The target was the beta-lactamase regulator AmpE from Enterobacterales.

Target sequence: MENRSDNVTESDDLPLRLLRQTLASWRFILLFIAPPMAWTLLTVAPGPARALIALWCGAAGFGCWRLWLDARYFALIDEQNNRRAGEALAEIWQREQLASLSLTQRQQGALRQLRRTMYATAALWLTWLAMLWLS

Starting minibinder sequence: SEIEEELDEIKEKAGKLFKKFIDNYEDKEALKEIFEEYVALEEEGLKFYDKVMNLPDSPENFALMAVSHLGLAFIFFQIAFIYHKIAEKLL

Backbone model:
Amino acid sequence: MENRSDNVTESDDLPLRLLRQTLASWRFILLFIAPPMAWTLLTVAPGPARALIALWCGAAGFGCWRLWLDARYFALIDEQNNRRAGEALAEIWQREQLASLSLTQRQQGALRQLRRTMYATAALWLTWLAMLWLS
Amino acid sequence: SEIEEELDEIKEKAGKLFKKFIDNYEDKEALKEIFEEYVALEEEGLKFYDKVMNLPDSPENFALMAVSHLGLAFIFFQIAFIYHKIAEKLL
């Protein structure tokens, strides 16, 4: 949407824009896991090393999926509808605690998930580079 | 080639911007400017990626796609990392 006439100041928009861009980076994480995954599938026989790469790919991929969900979630939520959205999340994930979280707490939870996803991605690359070094 | 040169220019911009981030990490107002510069870098990288992925199919262009994918992967991961660090500081 190109509408610049909404009268929202830059400082009022910045936290939301920063959160959106940060969560949307799940796309970049998927791009980054592709080289180790492709190399391993094309060149490495089934075994412990390939299993370890698959583990990290799965962890990073799951994290990216959660970030995609979080990005969609925060596109629809504001302070006015946070409780209703929390109740839906609690039902979906079978965790009643999600129904009572403040918007800030939900944002911090999403950022923690991003950090975990980046750790899994780093582990993937370290594992892959170690395999290349030792081979 | 012209594609490889454009990729190298984007890498250079990414490196300079990363140094600017490191040098200004404690200055929240500077981080707001740096965030906008990273948004611009992301847009440049995405335009470049789209250009490369729409090249006509050929062995030469497939090689350029593969090299560009790898180079852009590092750049976009840097962008993701920096967004995360700026978010930790400002949010």

Nothing here was measured: every structure and every outcome came from computational prediction.

The first mutant combined Y49F and F81Y. In the starting binder, which served as the baseline, Y49 on helix 2 only grazed target L31, while F81 on helix 3 rested against target M118. The pair was predicted to be harmless, with no real gain, and the baseline stayed. F49 made no consistent contact, and Y81 just brushed target M118. Neither the hydroxyl removed nor the one added appeared to matter much.

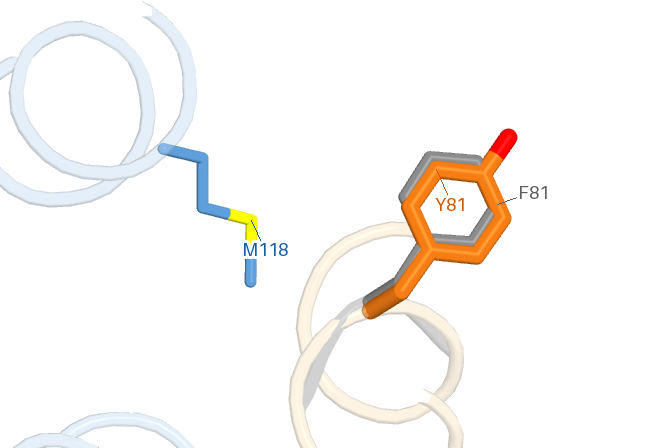
Binder F81Y beside target M118, with the old side chain in gray, the new one in orange and the target in blue. In every panel, a dashed line is a polar contact in that particular model; some don't hold up in repeat predictions, and the text doesn't count them.

Next came E42R and A87L. Binder E42, on helix 2, formed a salt bridge with target R27 and leaned on F28; A87, on helix 3, sat against target L18 and L111. This mutant was predicted to be very harmful, and it could not be placed reliably on AmpE. Arginine may have repelled target R27, or leucine may have overfilled a space suited to alanine.

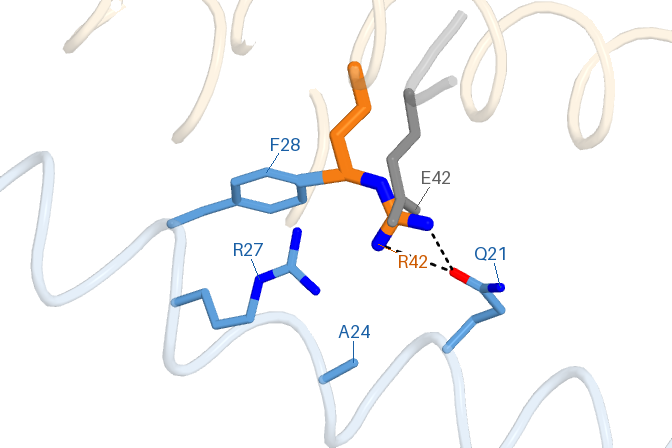
Binder E42R with target Q21, A24, R27 and F28.

E36D and F81V shortened two binder side chains: E36 on helix 2, which paired with target R17, and F81, which touched target M118. The prediction was of severe harm, with no dependable binding arrangement. Aspartate keeps the charge and valine stays nonpolar, so lost reach was a plausible cause, though valine's poorer fit to a helix could also have contributed.

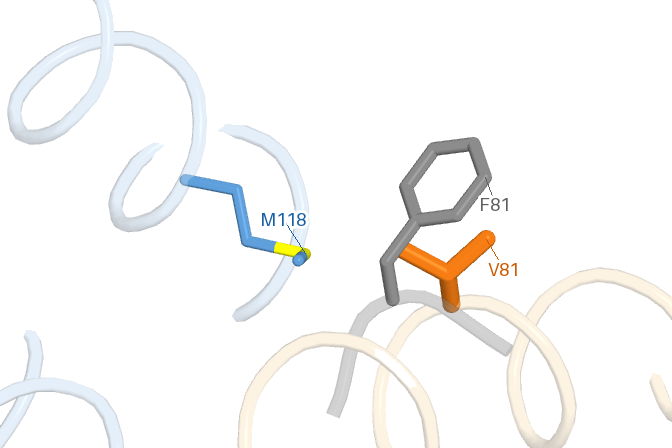
Binder F81V, overlaid on the baseline's pose, near target M118.

Y83A and L90A trimmed helix 3. Binder Y83 lay against target Q21 and T22, with a backbone hydrogen bond to T22, and binder L90 met target L18. Together the substitutions were predicted to be highly harmful. No trustworthy complex emerged, probably because alanine's methyl group could not cover the surface that the larger side chains had buried.

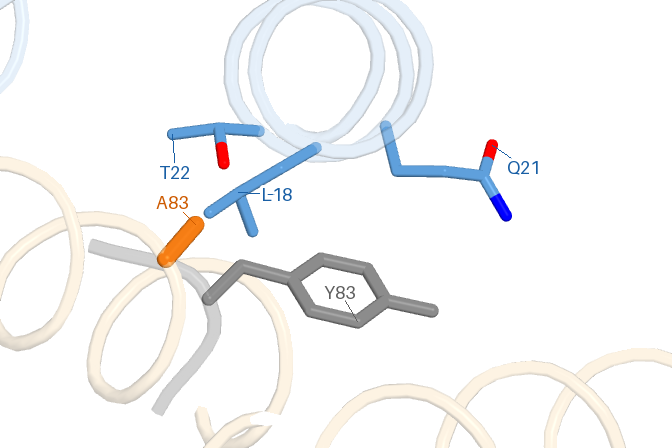
Binder Y83A, placed on the baseline's pose, with target L18, Q21 and T22.

Another mutant carried Y49F, H69Y and L91I. Binder Y49 skimmed target L31, H69 on helix 3 pressed against that same leucine, and L91 in the terminal loop touched target P15, L18 and L19. The combination was predicted to be very helpful, and all three substitutions entered the baseline. Y69 hydrogen-bonded to the backbone of target L31 and contacted both L31 and P35. F49 remained peripheral, while I91 kept only target L18 in this model. Tyrosine's longer reach and hydroxyl offered the likeliest explanation, although H69Y was never tested alone.

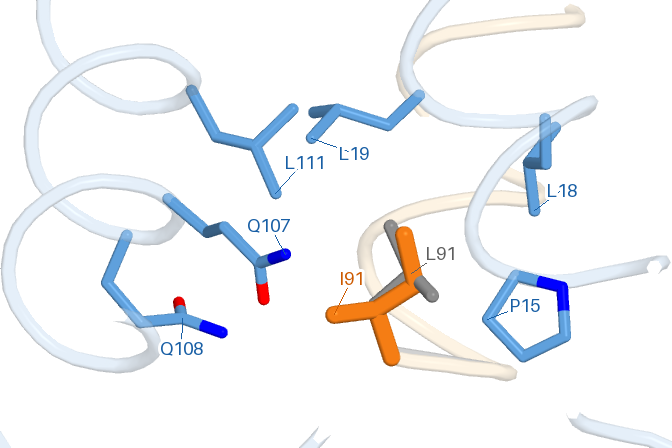
Binder L91I among target P15, L18, L19, Q107, Q108 and L111.

On this baseline, F35N, F74M and E88D were made together. Binder F35 on helix 2 spread across target L14, R17, L18 and Q21. On helix 3, F74 met target F32 and W125, and E88 formed a salt bridge with target R115. Considerable harm was predicted. N35 offered only a hydrogen bond to target Q21, and M74 lost target W125, though D88 kept the bridge. Binder V39 also parted from target Q21, as did I86 and A87 from target L18. Losing the aromatic rings seemed to loosen the surrounding interface.

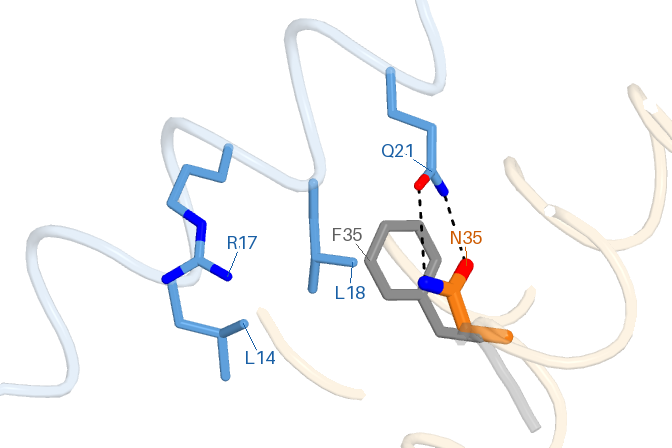
Binder F35N facing target L14, R17, L18 and Q21.

E36M and E88D altered the binder glutamates that paired with target R17 and R115, respectively. This mutant was predicted to be harmless but no improvement, so it was not kept. M36 lay against target R17 without a charge pair, and D88 only skimmed target L111 and R115. Neither salt bridge appeared essential. Arginine has a nonpolar stem as well as a charged tip, which may have let methionine stand in.

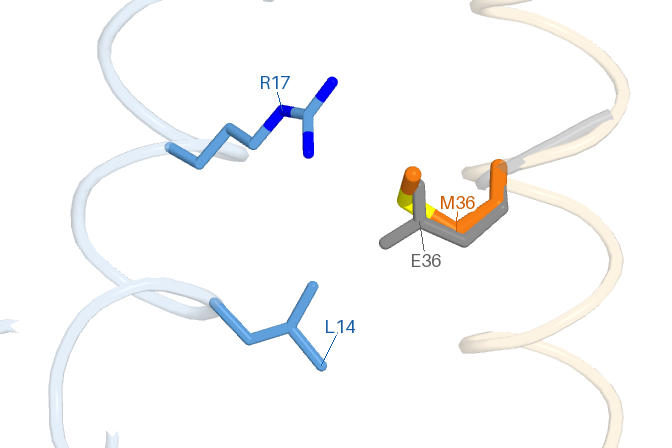
Binder E36M next to target L14 and R17.

Y69L, F77L and I91M followed. Binder Y69 held the backbone of target L31 and touched P35; F77, on helix 3, contacted target I29, F32, M118 and T121; and I91 met target L18. These were predicted to be strongly harmful, leaving the binder's position uncertain. Leucine could not supply tyrosine's side-chain hydrogen bond, which made Y69L a reasonable suspect without clearing the other two.

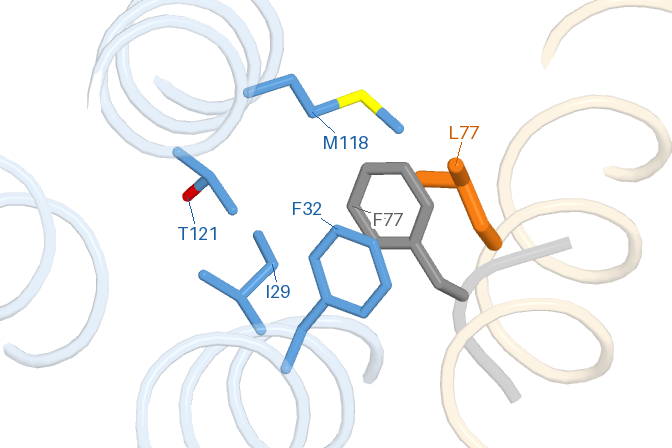
Binder F77L with target I29, F32, M118 and T121.

F35Y and L90F enlarged two binder residues that shared target L18, with F35 also covering target L14, R17 and Q21. The pair was predicted to be harmful. Y35 lost target R17, even as F90 added target L14 and binder I91 gained target Q107 and L111. The extra bulk may have shifted the fit; new contacts alone did not make a better design.

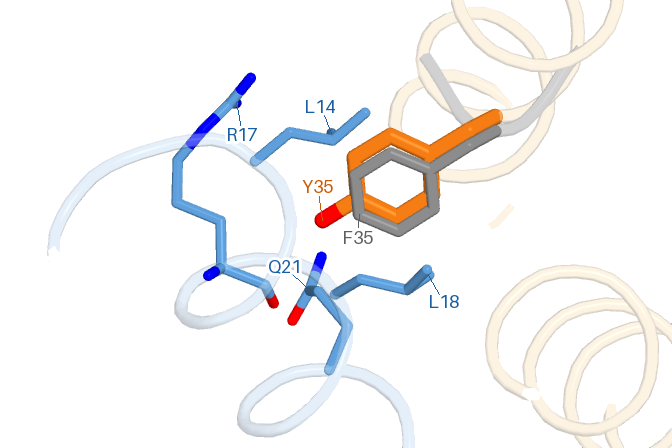
Binder F35Y against target L14, R17, L18 and Q21.

F35Y was then paired with F74Y, adding hydroxyls to the binder ring beside target L14, R17, L18 and Q21 and to the one against target F32 and W125. Here the predicted harm was large. Y35 again lost target R17, Y74 retained only a glancing touch on target F32, and binder V39 left target Q21. Burying a hydroxyl without a partner is costly, which may explain why the target's aromatic patch suited tyrosine poorly.

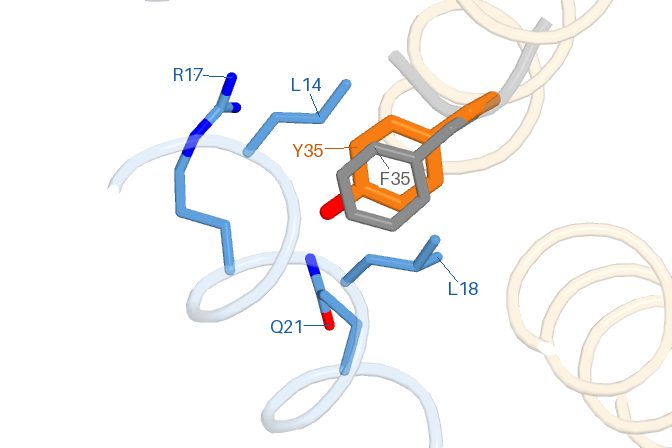
Target L14, R17, L18 and Q21 around binder substitution F35Y.

The next mutant joined I22E to F77I. Binder I22, on helix 1, had no regular contact with AmpE, whereas F77 reached target I29, F32, M118 and T121. Predicted to be helpful, this pair was carried into the baseline. E22 stayed off the interface, and I77 kept just target I29 and F32. The contacts did not explain the gain. A compact isoleucine might have fitted more comfortably, or glutamate might have benefited the binder itself.

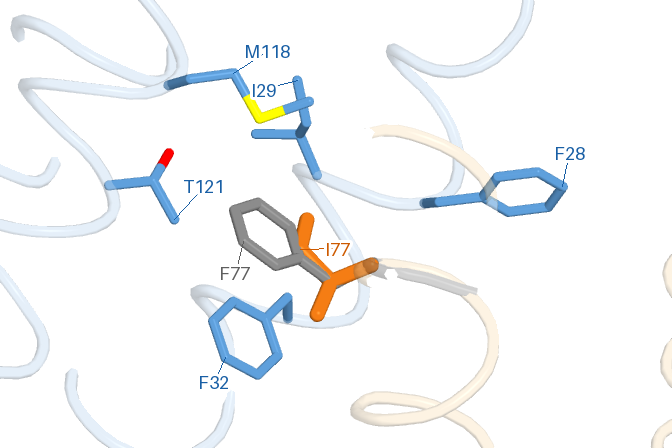
Binder F77I near target F28, I29, F32, M118 and T121.

L70V and A73L changed neighboring turns of helix 3, where binder L70 touched target P35 and A73 faced target F32. They were predicted to be very harmful. V70 lost steady contact, L73 met target L31 and F32, and binder H84 lost target L111. Valine was probably too short, while leucine may have wedged apart surfaces that alanine had allowed to lie close.

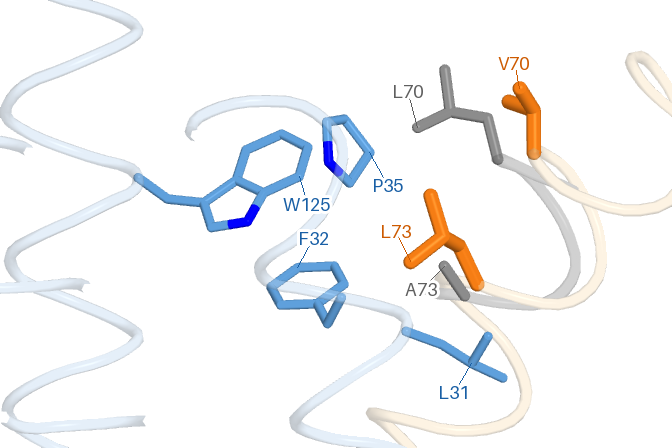
Binder A73L and L70V with target L31, F32, P35 and W125.

L70Y and E88L replaced the binder leucine on target P35 and the glutamate paired with target R115. The effect was predicted to be harmful. Y70 left target P35 and merely grazed W125, while L88 traded the salt bridge for nonpolar contact with target L111. Both smaller and larger replacements at binder position 70 had now lost the proline, suggesting that leucine's shape mattered.

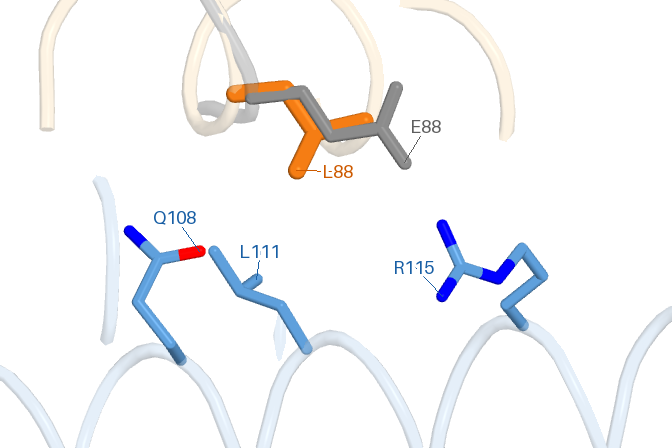
Binder E88L beside target Q108, L111 and R115.

E42K and E88Q reversed one binder charge and removed another. E42 had paired with target R27 and touched F28, and E88 had paired with target R115. Severe harm was predicted. K42 kept target F28 and hydrogen-bonded to Q21, but brought its positive charge close to R27; Q88 scarcely reached target R115. Since the bridge to R115 had been lost harmlessly before, repulsion at binder position 42 was the likelier cause, consistent with the E42R mutant.

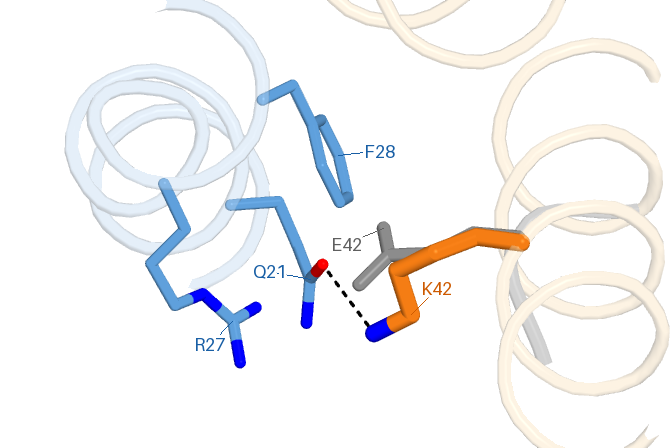
Binder E42K with target Q21, R27 and F28.

I77V and F81Y came next. Binder I77 rested on target I29 and F32, while F81 only brushed target M118 in this baseline. The mutant was predicted to be harmful. V77 lost target I29, and Y81 stayed in light contact with target M118. Because F81Y had appeared in a harmless pair earlier, the shorter reach of valine seemed the better explanation.

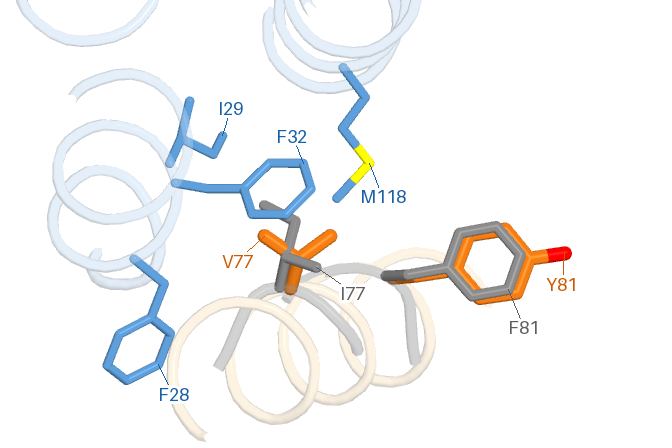
Binder I77V and F81Y near target F28, I29, F32 and M118.

Another pairing was F35Y with F76I. Binder F35 covered target L14, R17, L18 and Q21, and F76 on helix 3 lay against target F28 and L31. This was predicted to be highly harmful, and no reliable placement was found. Isoleucine may have been a poor substitute for a flat ring against target F28, but every mutant containing F35Y had fared badly, so the blame could not be divided.

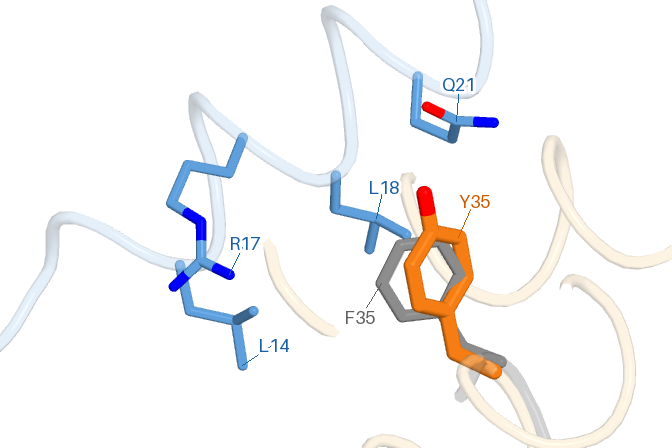
Binder F35Y shown with target L14, R17, L18 and Q21.

E88Q and I91R altered the binder's C-terminal end, where E88 paired with target R115 and I91 now nestled against target P15, L18 and L19. The predicted effect was very harmful, with no convincing bound arrangement. Placing a charged arginine on that nonpolar patch was the probable difficulty, although a contribution from Q88 could not be excluded.

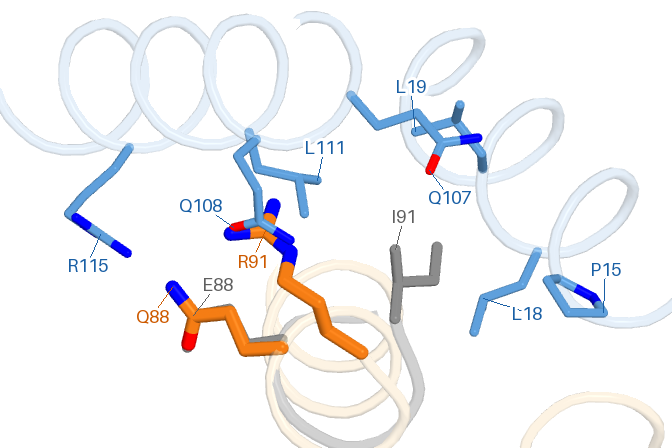
Binder I91R and E88Q, overlaid on the baseline's pose, with target residues including P15, L18, L19, L111 and R115.

L41F and H84W introduced larger aromatic side chains. Binder L41 on helix 2 made no lasting target contact, and H84 on helix 3 touched target L111, L114 and R115. The pair was predicted to be helpful and became part of the baseline. F41 stayed clear of AmpE, while W84 lay against target L114, R115 and M118, and binder E88 lost its salt bridge to R115. Tryptophan's broad ring plausibly covered this largely nonpolar surface better, though an indirect effect of F41 remained possible.

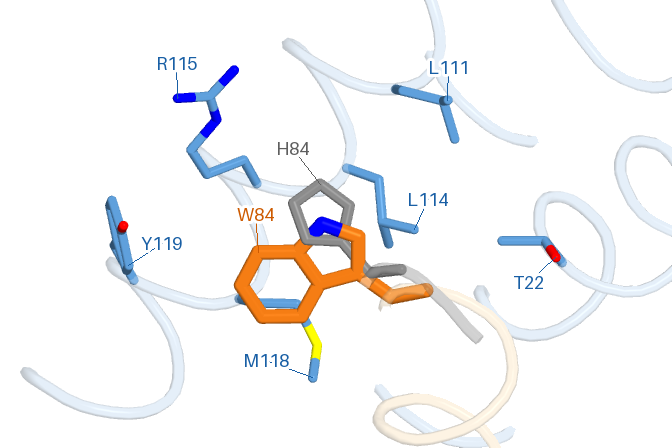
Binder H84W among target T22, L111, L114, R115, M118 and Y119.

F81M, Y83R and I91T were then combined. Binder F81 touched target M118, Y83 lay on target Q21 and T22, and I91 contacted target P15, L18, L19 and L111. The set was predicted to be strongly harmful. M81 kept its partner, and R83 retained the backbone hydrogen bond to target T22 while adding bonds to target S25 and the Q21 backbone. However, T91 only grazed target L111, binder F35 lost target L14 and R17, and binder E42 lost a hydrogen bond to target Q21. The new polar contacts apparently could not repay the lost packing.

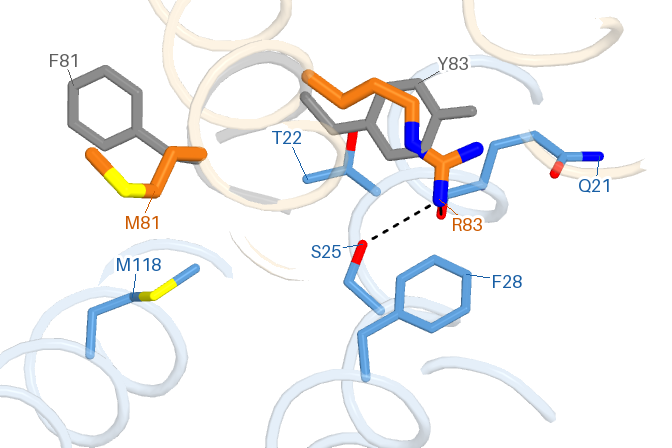
Binder Y83R and F81M with target Q21, T22, S25, F28 and M118.

The best design overall carried I22E, L41F, Y49F, H69Y, F77I, H84W and L91I. It was predicted to be far better than the starting binder, and its interface was modelled with confidence.

Final sequence: SEIEEELDEIKEKAGKLFKKFEDNYEDKEALKEIFEEYVAFEEEGLKFFDKVMNLPDSPENFALMAVSYLGLAFIFIQIAFIYWKIAEKLI

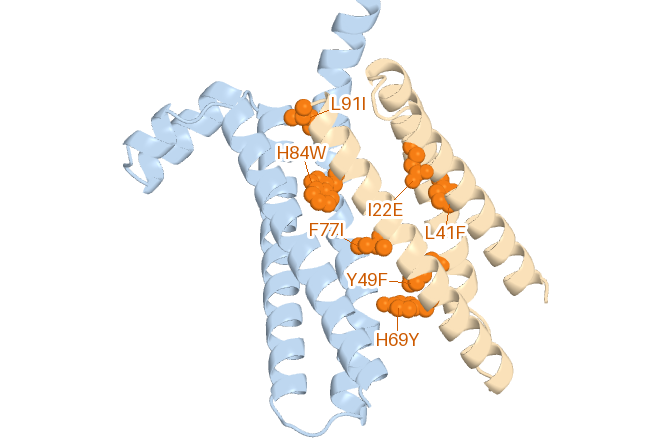
The whole final complex, with the target in pale blue, the binder in pale orange and side chains that differ from the start as orange spheres.

Taken together, the predictions favored a mostly nonpolar face on binder helix 3, supported by helix 2, though each positional preference was inferred from combined substitutions. The preferred face had Y69 hydrogen-bonding to the backbone of target L31, L70 on target P35, and a small A73 against target F32. Phenylalanines at binder positions 74 and 76 met the target's aromatic residues, I77 spanned target I29 and F32, Y83 covered target Q21 and T22, and a broad W84 lay on target L114, R115 and M118. Around target L18, the models favored the binder's nonpolar F35, I86, A87, L90 and I91. Among charges, binder E42 opposite target R27 seemed most important, while the salt bridges from E36 and E88 appeared dispensable.

On the binder, the predictions argued against a positive charge at position 42, polar groups at 35, 74 or 91, extra bulk at 73 or 87, shortening 70 or 77 to valine, and giving up the rings at 35, 69, 74, 76 or 83. They favored a new hydrogen bond when it came with close packing, and disfavored one gained at the expense of that packing.